Student: The target is a BlaI/MecI/CopY family transcriptional regulator from Actinomycetes: MFGLGERESAIMDVLWTAERPMKVREVLDSLEGRRLAYTTVMTILDNLHRKEWVQRAMGGLAYRYVPAFSREEAAARALRQVLQASGDPDGALLYFAESATDRESELLRAALGKKQRRS

The starting nanobody, numbered sequentially along its chain, is: QVQLVESGGGPVEAGGSLRLSCAASGRTFSIGTMAWFRQAPGKEREFLSVLRWIDGKTSIADSVKGRFTMSRDPAKITVYLQMNGLKPEDTAVYYCAALTRGIVKPAYATFFNADWGQGTQVTVSS

A model of the two together, with the target as the first chain:
């Protein structure tokens, strides 16, 4: 999901659901049923930090982690990557627009209107 | 880097109203979130409200809910804090902040670099 592996996606889901910054132990405890080692979760969080998917700060003796962007922002990045990886990004965008639902068209029209009409 | 200029502060009688403004300039295309904070003498900076720029969605701190509202003017790249029913305990320096992400959870503010304004003083007399 979003170009992440299964374990990375599960950890991001925990962080996006959380209402506060989380330590490795707290993330591990939220992954019930996965039977992951503490060091495995720590390594994945370090990799997510290197990939700029999370931010971290020292809180006492351990890092605490937050998502670097929202779930919605992650979805938007994934959509752009799909467009850029297509053989014809302009064509893909046109086909998407042709099949847009009324709700999608409404949102796009409102969002594009905010970008100034003279562009 | 975004420059933020707050205005609209000043003295006000208890029960009164003020509207604060925060105008953004510079690299404003990078703004994902705008927020209001305040700091009373001898206290830590307190979160008041946040606005996600993409859709204008806001969130207000419980301590001021029902009295304070946040809004924006996207053409002027400006946010407002409307403060009603002001009390002496609302006396503080009020700060505007801008973040490059649309994350609106106030506990996360220290995890990201933010651009801050210089602040505007609000003084509520009884």
């Amino acid at each position: 999901m979003f170009g992440l592996g299964e374990r990375e996606s599960a950890i991001m889901d925990v962080l996006w659901t959380a209402e506060r910054p989380m330590k490795v132990r707290e993330v591990l405890d939220s992954l019930e049923g996965r039977r992951l080692a503490y060091t495995t979760v720590m390594t994945i969080l370090d990799n997510l930090h290197r990939k700029e998917w999370v931010q971290r700060a020292m809180g006492g003796l351990a890092y605490r982690y937050v998502p670097a962007f929202s779930r919605e922002e992650a979805a938007a990045r994934a959509l752009r990557q799909v467009l850029q990886a297509s053989g014809d990004p302009d064509g893909a965008l046109l086909y998407f627009a042709e099949s847009a639902t009324d709700r999608e068209s409404e949102l796009l029209r409102a969002a594009l209107g905010k970008k100034q009409r003279r562009s | 880097q975004v420059q933020l200029v707050e205005s609209g502060g000043g003295p006000v009688e208890a029960g009164g109203s003020l509207r604060l403004s925060c105008a953004a300039s510079g690299r404003t295309f990078s703004i994902g979130t705008m927020a209001w904070f305040r700091q009373a003498p001898g206290k830590e900076r307190e979160f008041l409200s946040v606005l996600r720029w993409i859709d204008g969605k806001t969130s207000i701190a419980d301590s001021v809910k029902g009295r304070f509202t946040m809004s924006r003017d996207p053409a002027k790249i400006t946010v407002y804090l409307q403060m009603n029913g002001l009390k002496p305990e609302d006396t503080a320096v009020y700060y505007c902040a801008a973040l490059t992400r649309g994350i609106v959870k106030p506990a996360y503010a220290t995890f990201f670099n933010a651009d801050w304004g210089q602040g505007t003083q609000v003084t509520v007399s009884s």

Tutor: All structures and binding effects here are computed estimates that only experiments could confirm.

Student: Do G102→D and A107→N, both in the binder's CDR3, leave the target bound more firmly?

Tutor: No, less firmly, by prediction. Originally, G102's backbone hydrogen-bonds to target E73, and A107 grazes target P21. The mutant has no reliable placement on the target, so its contacts cannot tell us which mutation matters. The starting design remains the current lead.

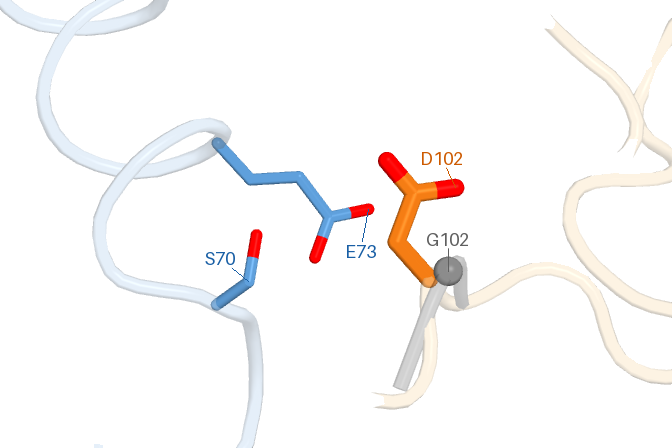
G102→D near target S70 and E73, overlaid on the earlier pose, with old side chains gray, new ones orange and target residues blue. In every panel, a dashed line is a polar contact in that particular model; the text counts only contacts that most of the models share.

Student: Do R101→G, G102→D and T110→G in CDR3 make a better or a worse binder?

Tutor: A far better predicted binder, which becomes the current lead. G101 only brushes target A68, giving up arginine's packing against A68 and F69 and its hydrogen bond to A68's backbone. But D102 rests against that loop's F69 and S70 and hydrogen-bonds to S70's backbone and side chain, despite the like charge of nearby E73. Binder I103 also gains contact with S70, while Y108 loses target P67. Position 110 makes no lasting contact either way.

Aspartate is a good hydrogen-bond acceptor for serine, and the glycines may help CDR3 bend to fit. Since G102→D also appears in the first mutant, its context evidently matters.

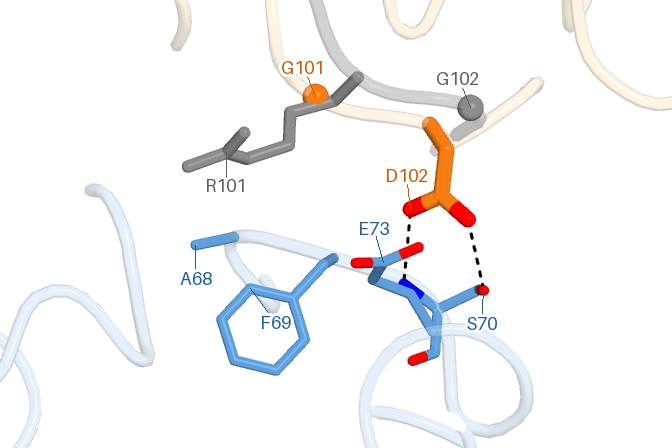
G102→D and R101→G beside target A68, F69, S70 and E73.

Student: Any binding benefit from R27→W in CDR1, with T100→R and V104→L in CDR3?

Tutor: None. The combination is a predicted liability, so the current lead stands. None of these positions holds steady contact with the target before or after, leaving the decline unexplained.

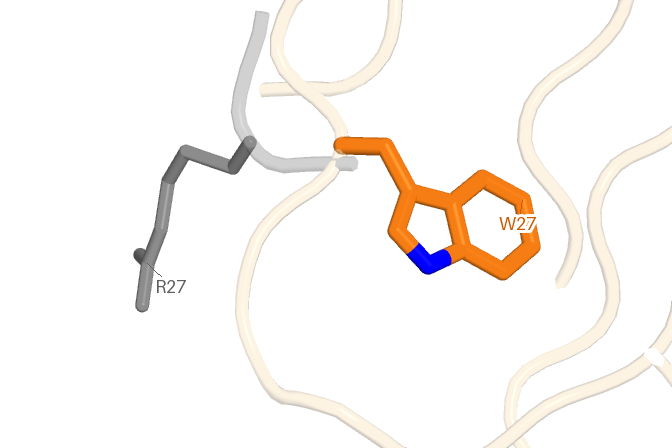
R27→W, with the old binder overlaid on the new pose and no target residue close enough to draw.

Student: Briefly: R27→W with A107→N, and binding?

Tutor: They greatly impair predicted binding, and both are dropped. In the current lead, R27 has no stable target partner and A107 just grazes target P21. The mutant cannot be placed with confidence. Both mutants carrying W27 fare poorly, but neither isolates it.

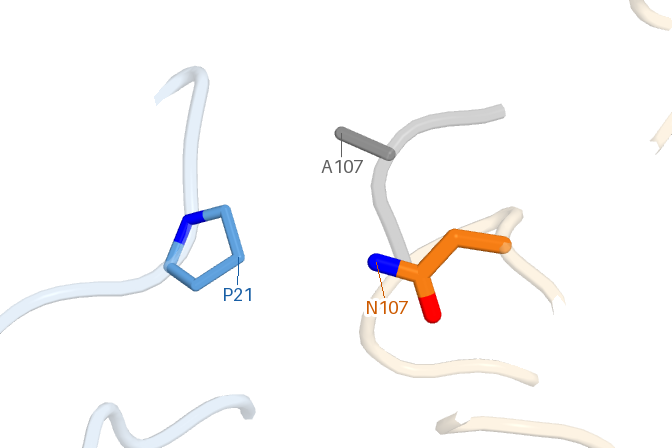
A107→N near target P21, overlaid on the earlier pose.

Student: Is the target held more firmly with F29→S in CDR1 plus the reversions G101→R and D102→G?

Tutor: No, less firmly in the prediction, so the current lead stays. S29 loses phenylalanine's faint contact with target R118. R101 recovers its hydrogen bond to target A68's backbone, and G102 its bond to E73. Binder K105 also bonds to target W16's backbone, and Y108 regains P67. These gains apparently fail to offset losing D102's hold on F69 and S70, though F29→S may contribute.

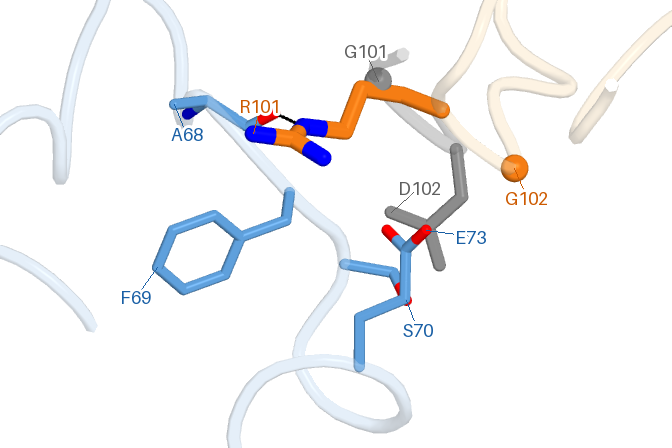
D102→G and G101→R beside target A68, F69, S70 and E73.

Student: Better or worse with T100→R and A107→N?

Tutor: Neither; predicted binding stays comparable, and the current lead is kept. Position 100 still has no steady target contact, and N107 skims target P21 as alanine does. Asparagine can therefore be tolerated here, which suggests that the earlier declines depend on its companion mutations.

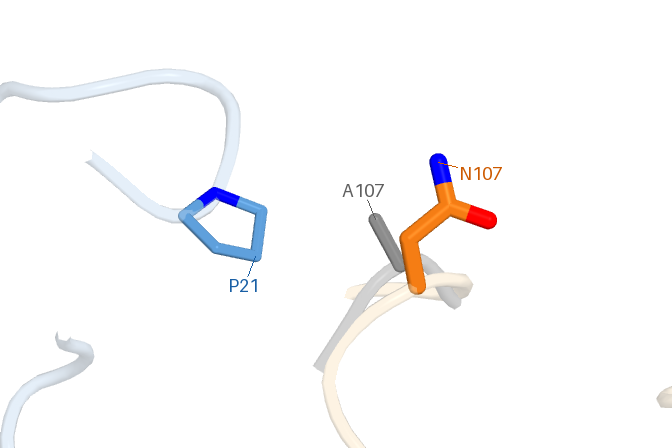
A107→N beside target P21.

Student: Any benefit from D102→G, V104→L and A114→G, all in CDR3?

Tutor: None. They are a large predicted liability and are discarded. Positions 104 and 114 have no lasting target contact in either form. G102 trades aspartate's packing and hydrogen bonds at target F69 and S70 for a backbone bond to E73. That is the visible loss, although the other mutations might alter the loop's shape.

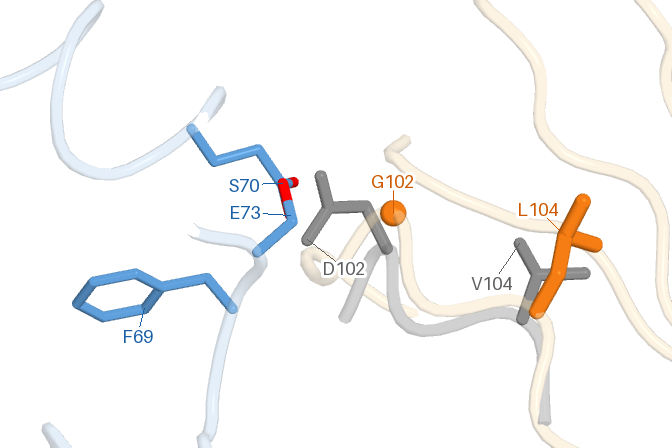
D102→G and V104→L, with target F69, S70 and E73.

Student: What do D102→M, I103→L and F112→Y in CDR3 do to binding?

Tutor: They sharply impair it, by prediction, leaving the current lead in place. There, D102 bonds to target S70, I103 lies against F69 and S70, and F112 sits on Q55, V66 and A68. The mutant's position is uncertain, so I can only infer causes. Methionine lacks aspartate's carboxylate, leucine branches differently from isoleucine, and tyrosine brings a hydroxyl to a largely nonpolar patch.

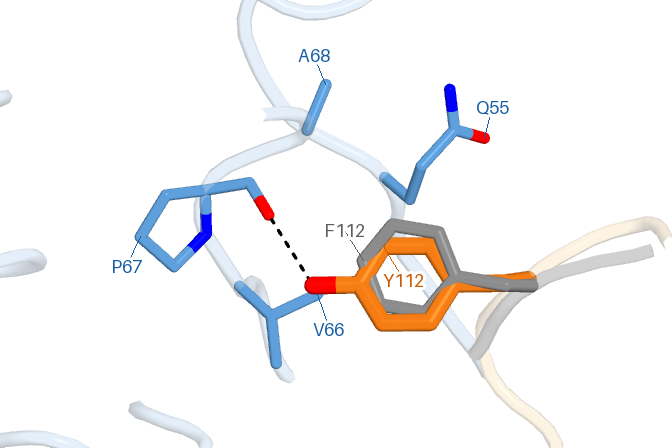
F112→Y beside target Q55, V66, P67 and A68.

Student: Do T100→R and A114→Y leave the target bound more firmly?

Tutor: No, far less firmly in the model, and neither is kept. Neither original residue steadily touches the target, and the mutant has no dependable docking arrangement. Since R100 is tolerated alongside N107, suspicion falls on the bulky tyrosine near the base of CDR3, or on the pairing, but contacts cannot settle it.

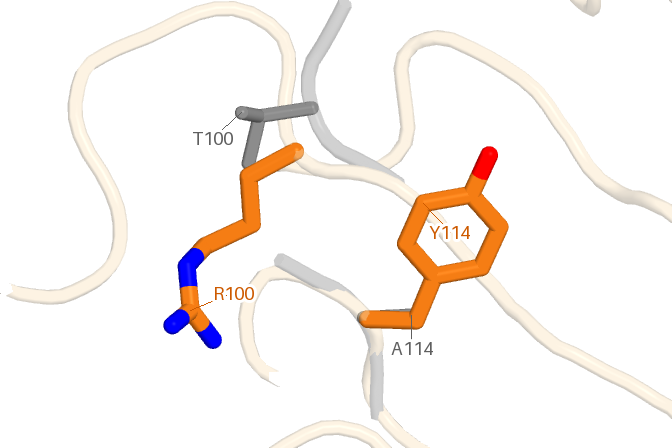
T100→R and A114→Y overlaid on the earlier pose, with no target residue close enough to draw.

Student: Do R52→T in CDR2, I103→L and Y108→D give a better or a worse binder?

Tutor: A far worse predicted binder, so the current lead holds. Its R52 forms a salt bridge with target E72, and I103 presses on F69 and S70. Y108 hydrogen-bonds to target A18's backbone while covering R20, P21 and V66. No trustworthy complex emerges for the mutant. Threonine cannot make that salt bridge, and aspartate lacks tyrosine's reach and broad ring, so several losses may combine.

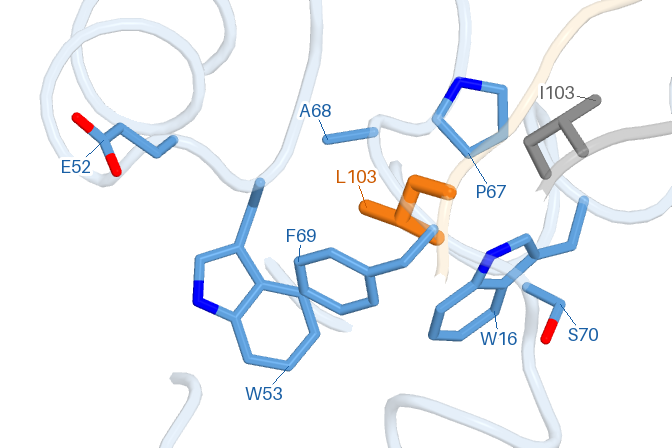
I103→L overlaid on the earlier pose, with target W16, E52, W53 and P67 through S70.

Student: Any benefit from M34→L in CDR1 with D102→G?

Tutor: None. This is a large predicted liability, and the current lead stays. Position 34 makes no steady target contact either way, while G102 again swaps the contacts at target F69 and S70 for a backbone bond to E73. All three mutants restoring glycine here decline. That points toward aspartate's value, though each carries other mutations.

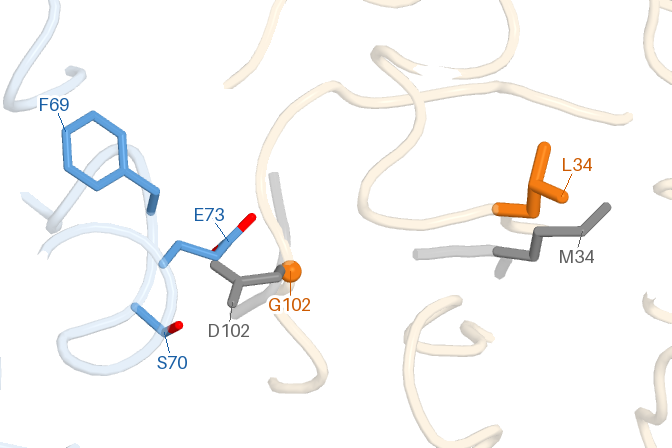
D102→G and M34→L, with target F69, S70 and E73.

Student: Briefly: A107→N with A109→M in CDR3, and binding?

Tutor: They improve predicted binding, and this mutant becomes the current lead. N107 lightly brushes target E19, R20 and P21, where alanine reaches only P21. Position 109 has no persistent contact before or after. Between them, binder Y108 now also hydrogen-bonds to target R20's backbone and lies against E19 and P67. The pair may seat that tyrosine better, but neither mutation earns the credit alone.

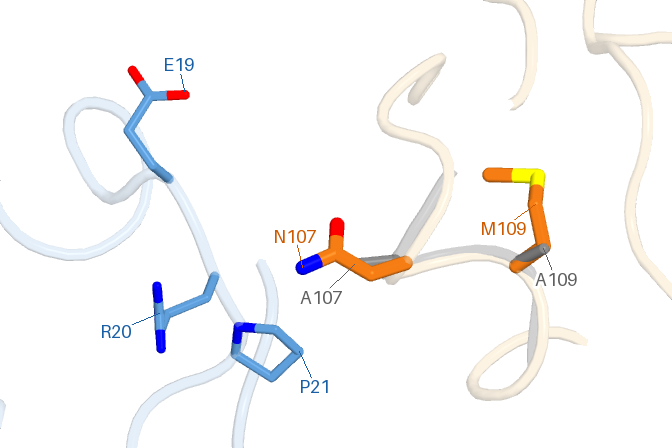
A107→N and A109→M, with target E19, R20 and P21.

Student: Is the target bound more firmly with K57→R in CDR2, N107→L and Y108→E?

Tutor: No, predicted binding is far weaker, and the current lead is retained. K57 has no steady target partner and N107 makes only glancing contacts, but Y108 bridges the target's A18–P21 loop and the strand carrying V66 and P67. The mutant cannot be positioned reliably. Glutamate plausibly fails to replace the ring's packing and brings negative charge near target E19, though the other mutations may contribute.

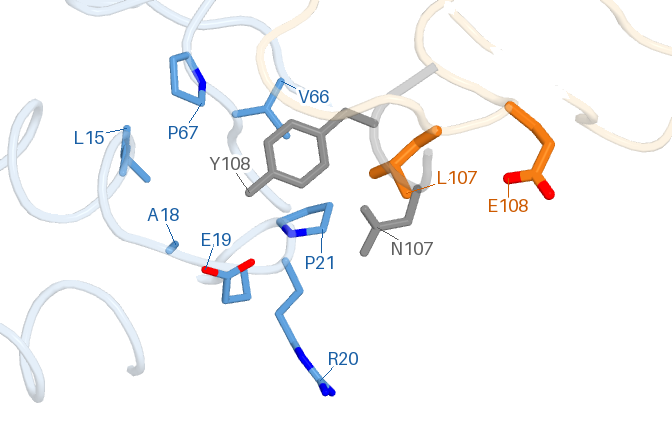
Y108→E and N107→L overlaid on the earlier pose, with target L15, A18 through P21, V66 and P67.

Student: Better or worse with D102→F, I103→V and F111→D in CDR3?

Tutor: Far worse by prediction, so none is carried forward. In the current lead, D102 bonds to target S70, I103 contacts F69, and F111 spreads over P21, Q55, R56, A57, R64 and V66. The mutant's binding mode is unresolved. Chemically, F102 cannot reproduce the side-chain hydrogen bonding, V103 offers less surface, and D111 puts a small charged group where a ring fits, so any could hurt.

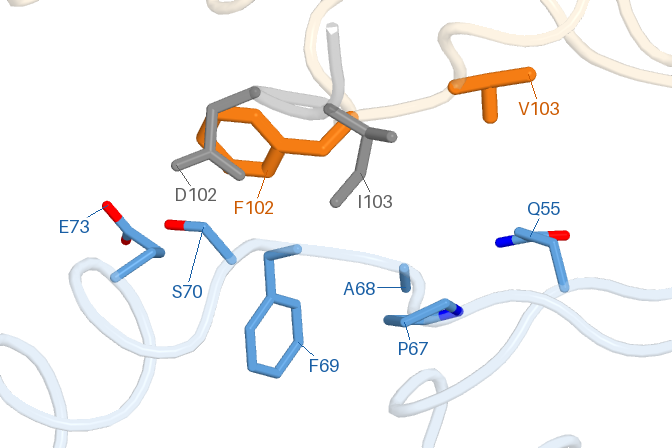
D102→F and I103→V overlaid on the earlier pose, with target Q55, P67 through S70, and E73.

Student: Any benefit from Y108→L and F112→W?

Tutor: None. They are a large predicted liability, and the current lead stands. Leucine keeps hydrophobic character but cannot offer Y108's hydroxyl to the target's A18–P21 loop. Tryptophan may be too large for F112's place against target Q55, V66 and A68. Both explanations are inferences, since the mutant finds no convincing fit.

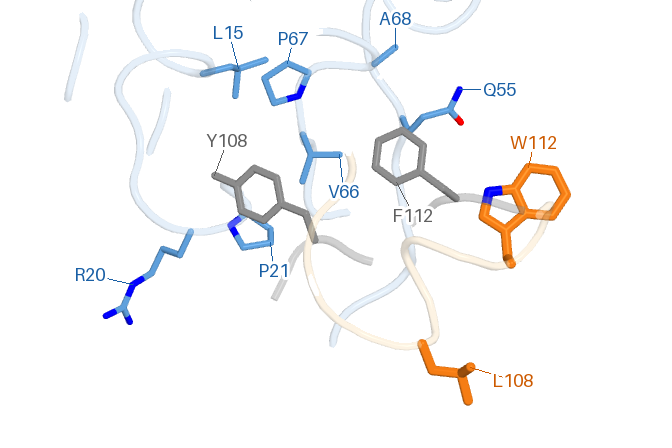
Y108→L and F112→W overlaid on the earlier pose, with target L15, R20, P21, Q55 and V66 through A68.

Student: Which design is best overall?

Tutor: The one carrying R101→G, G102→D, A107→N, A109→M and T110→G. Its predicted binding is far better than the starting design's, with moderate confidence in the interface.

Its sequence is: QVQLVESGGGPVEAGGSLRLSCAASGRTFSIGTMAWFRQAPGKEREFLSVLRWIDGKTSIADSVKGRFTMSRDPAKITVYLQMNGLKPEDTAVYYCAALTGDIVKPNYMGFFNADWGQGTQVTVSS

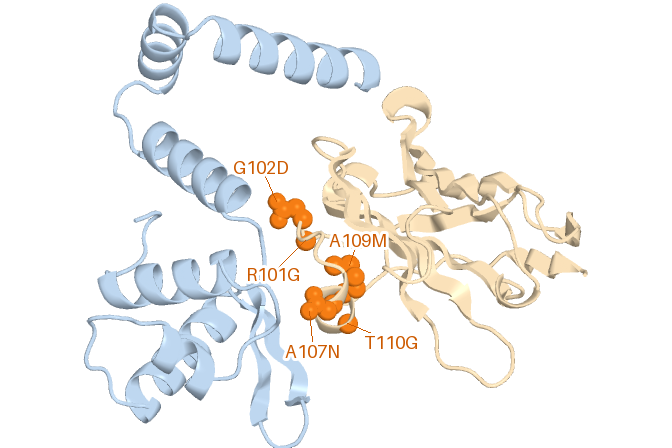
The whole final complex, with the target pale blue, the binder pale orange and side chains that differ from the start as orange spheres.

Student: What does this target want from a binder?

Tutor: The predictions favor a CDR3 that combines aromatic packing with well-placed hydrogen bonds. Binder Y108 supplies both, at the target's A18–P21 loop and neighboring strand, while F111 and F112 cover the strand surface around target Q55 and V66. At the target's F69–S70 loop, they favor a short hydrogen-bond acceptor, D102, accompanied by G101 and G110, with hydrophobic I103 against F69. Binder K105 bonds to target A18's backbone, and positively charged R52 pairs with target E72. N107 and M109 help as a pair despite little direct contact.

The predictions argue against removing the carboxylate at binder position 102, replacing the aromatic residues with acidic or aliphatic ones, enlarging F112 or reshaping I103. They also warn against assuming that positions without target contacts, such as 27 and 114, can freely take bulky rings. Because every mutant combines mutations, these preferences are firmer for the combinations than for any single residue.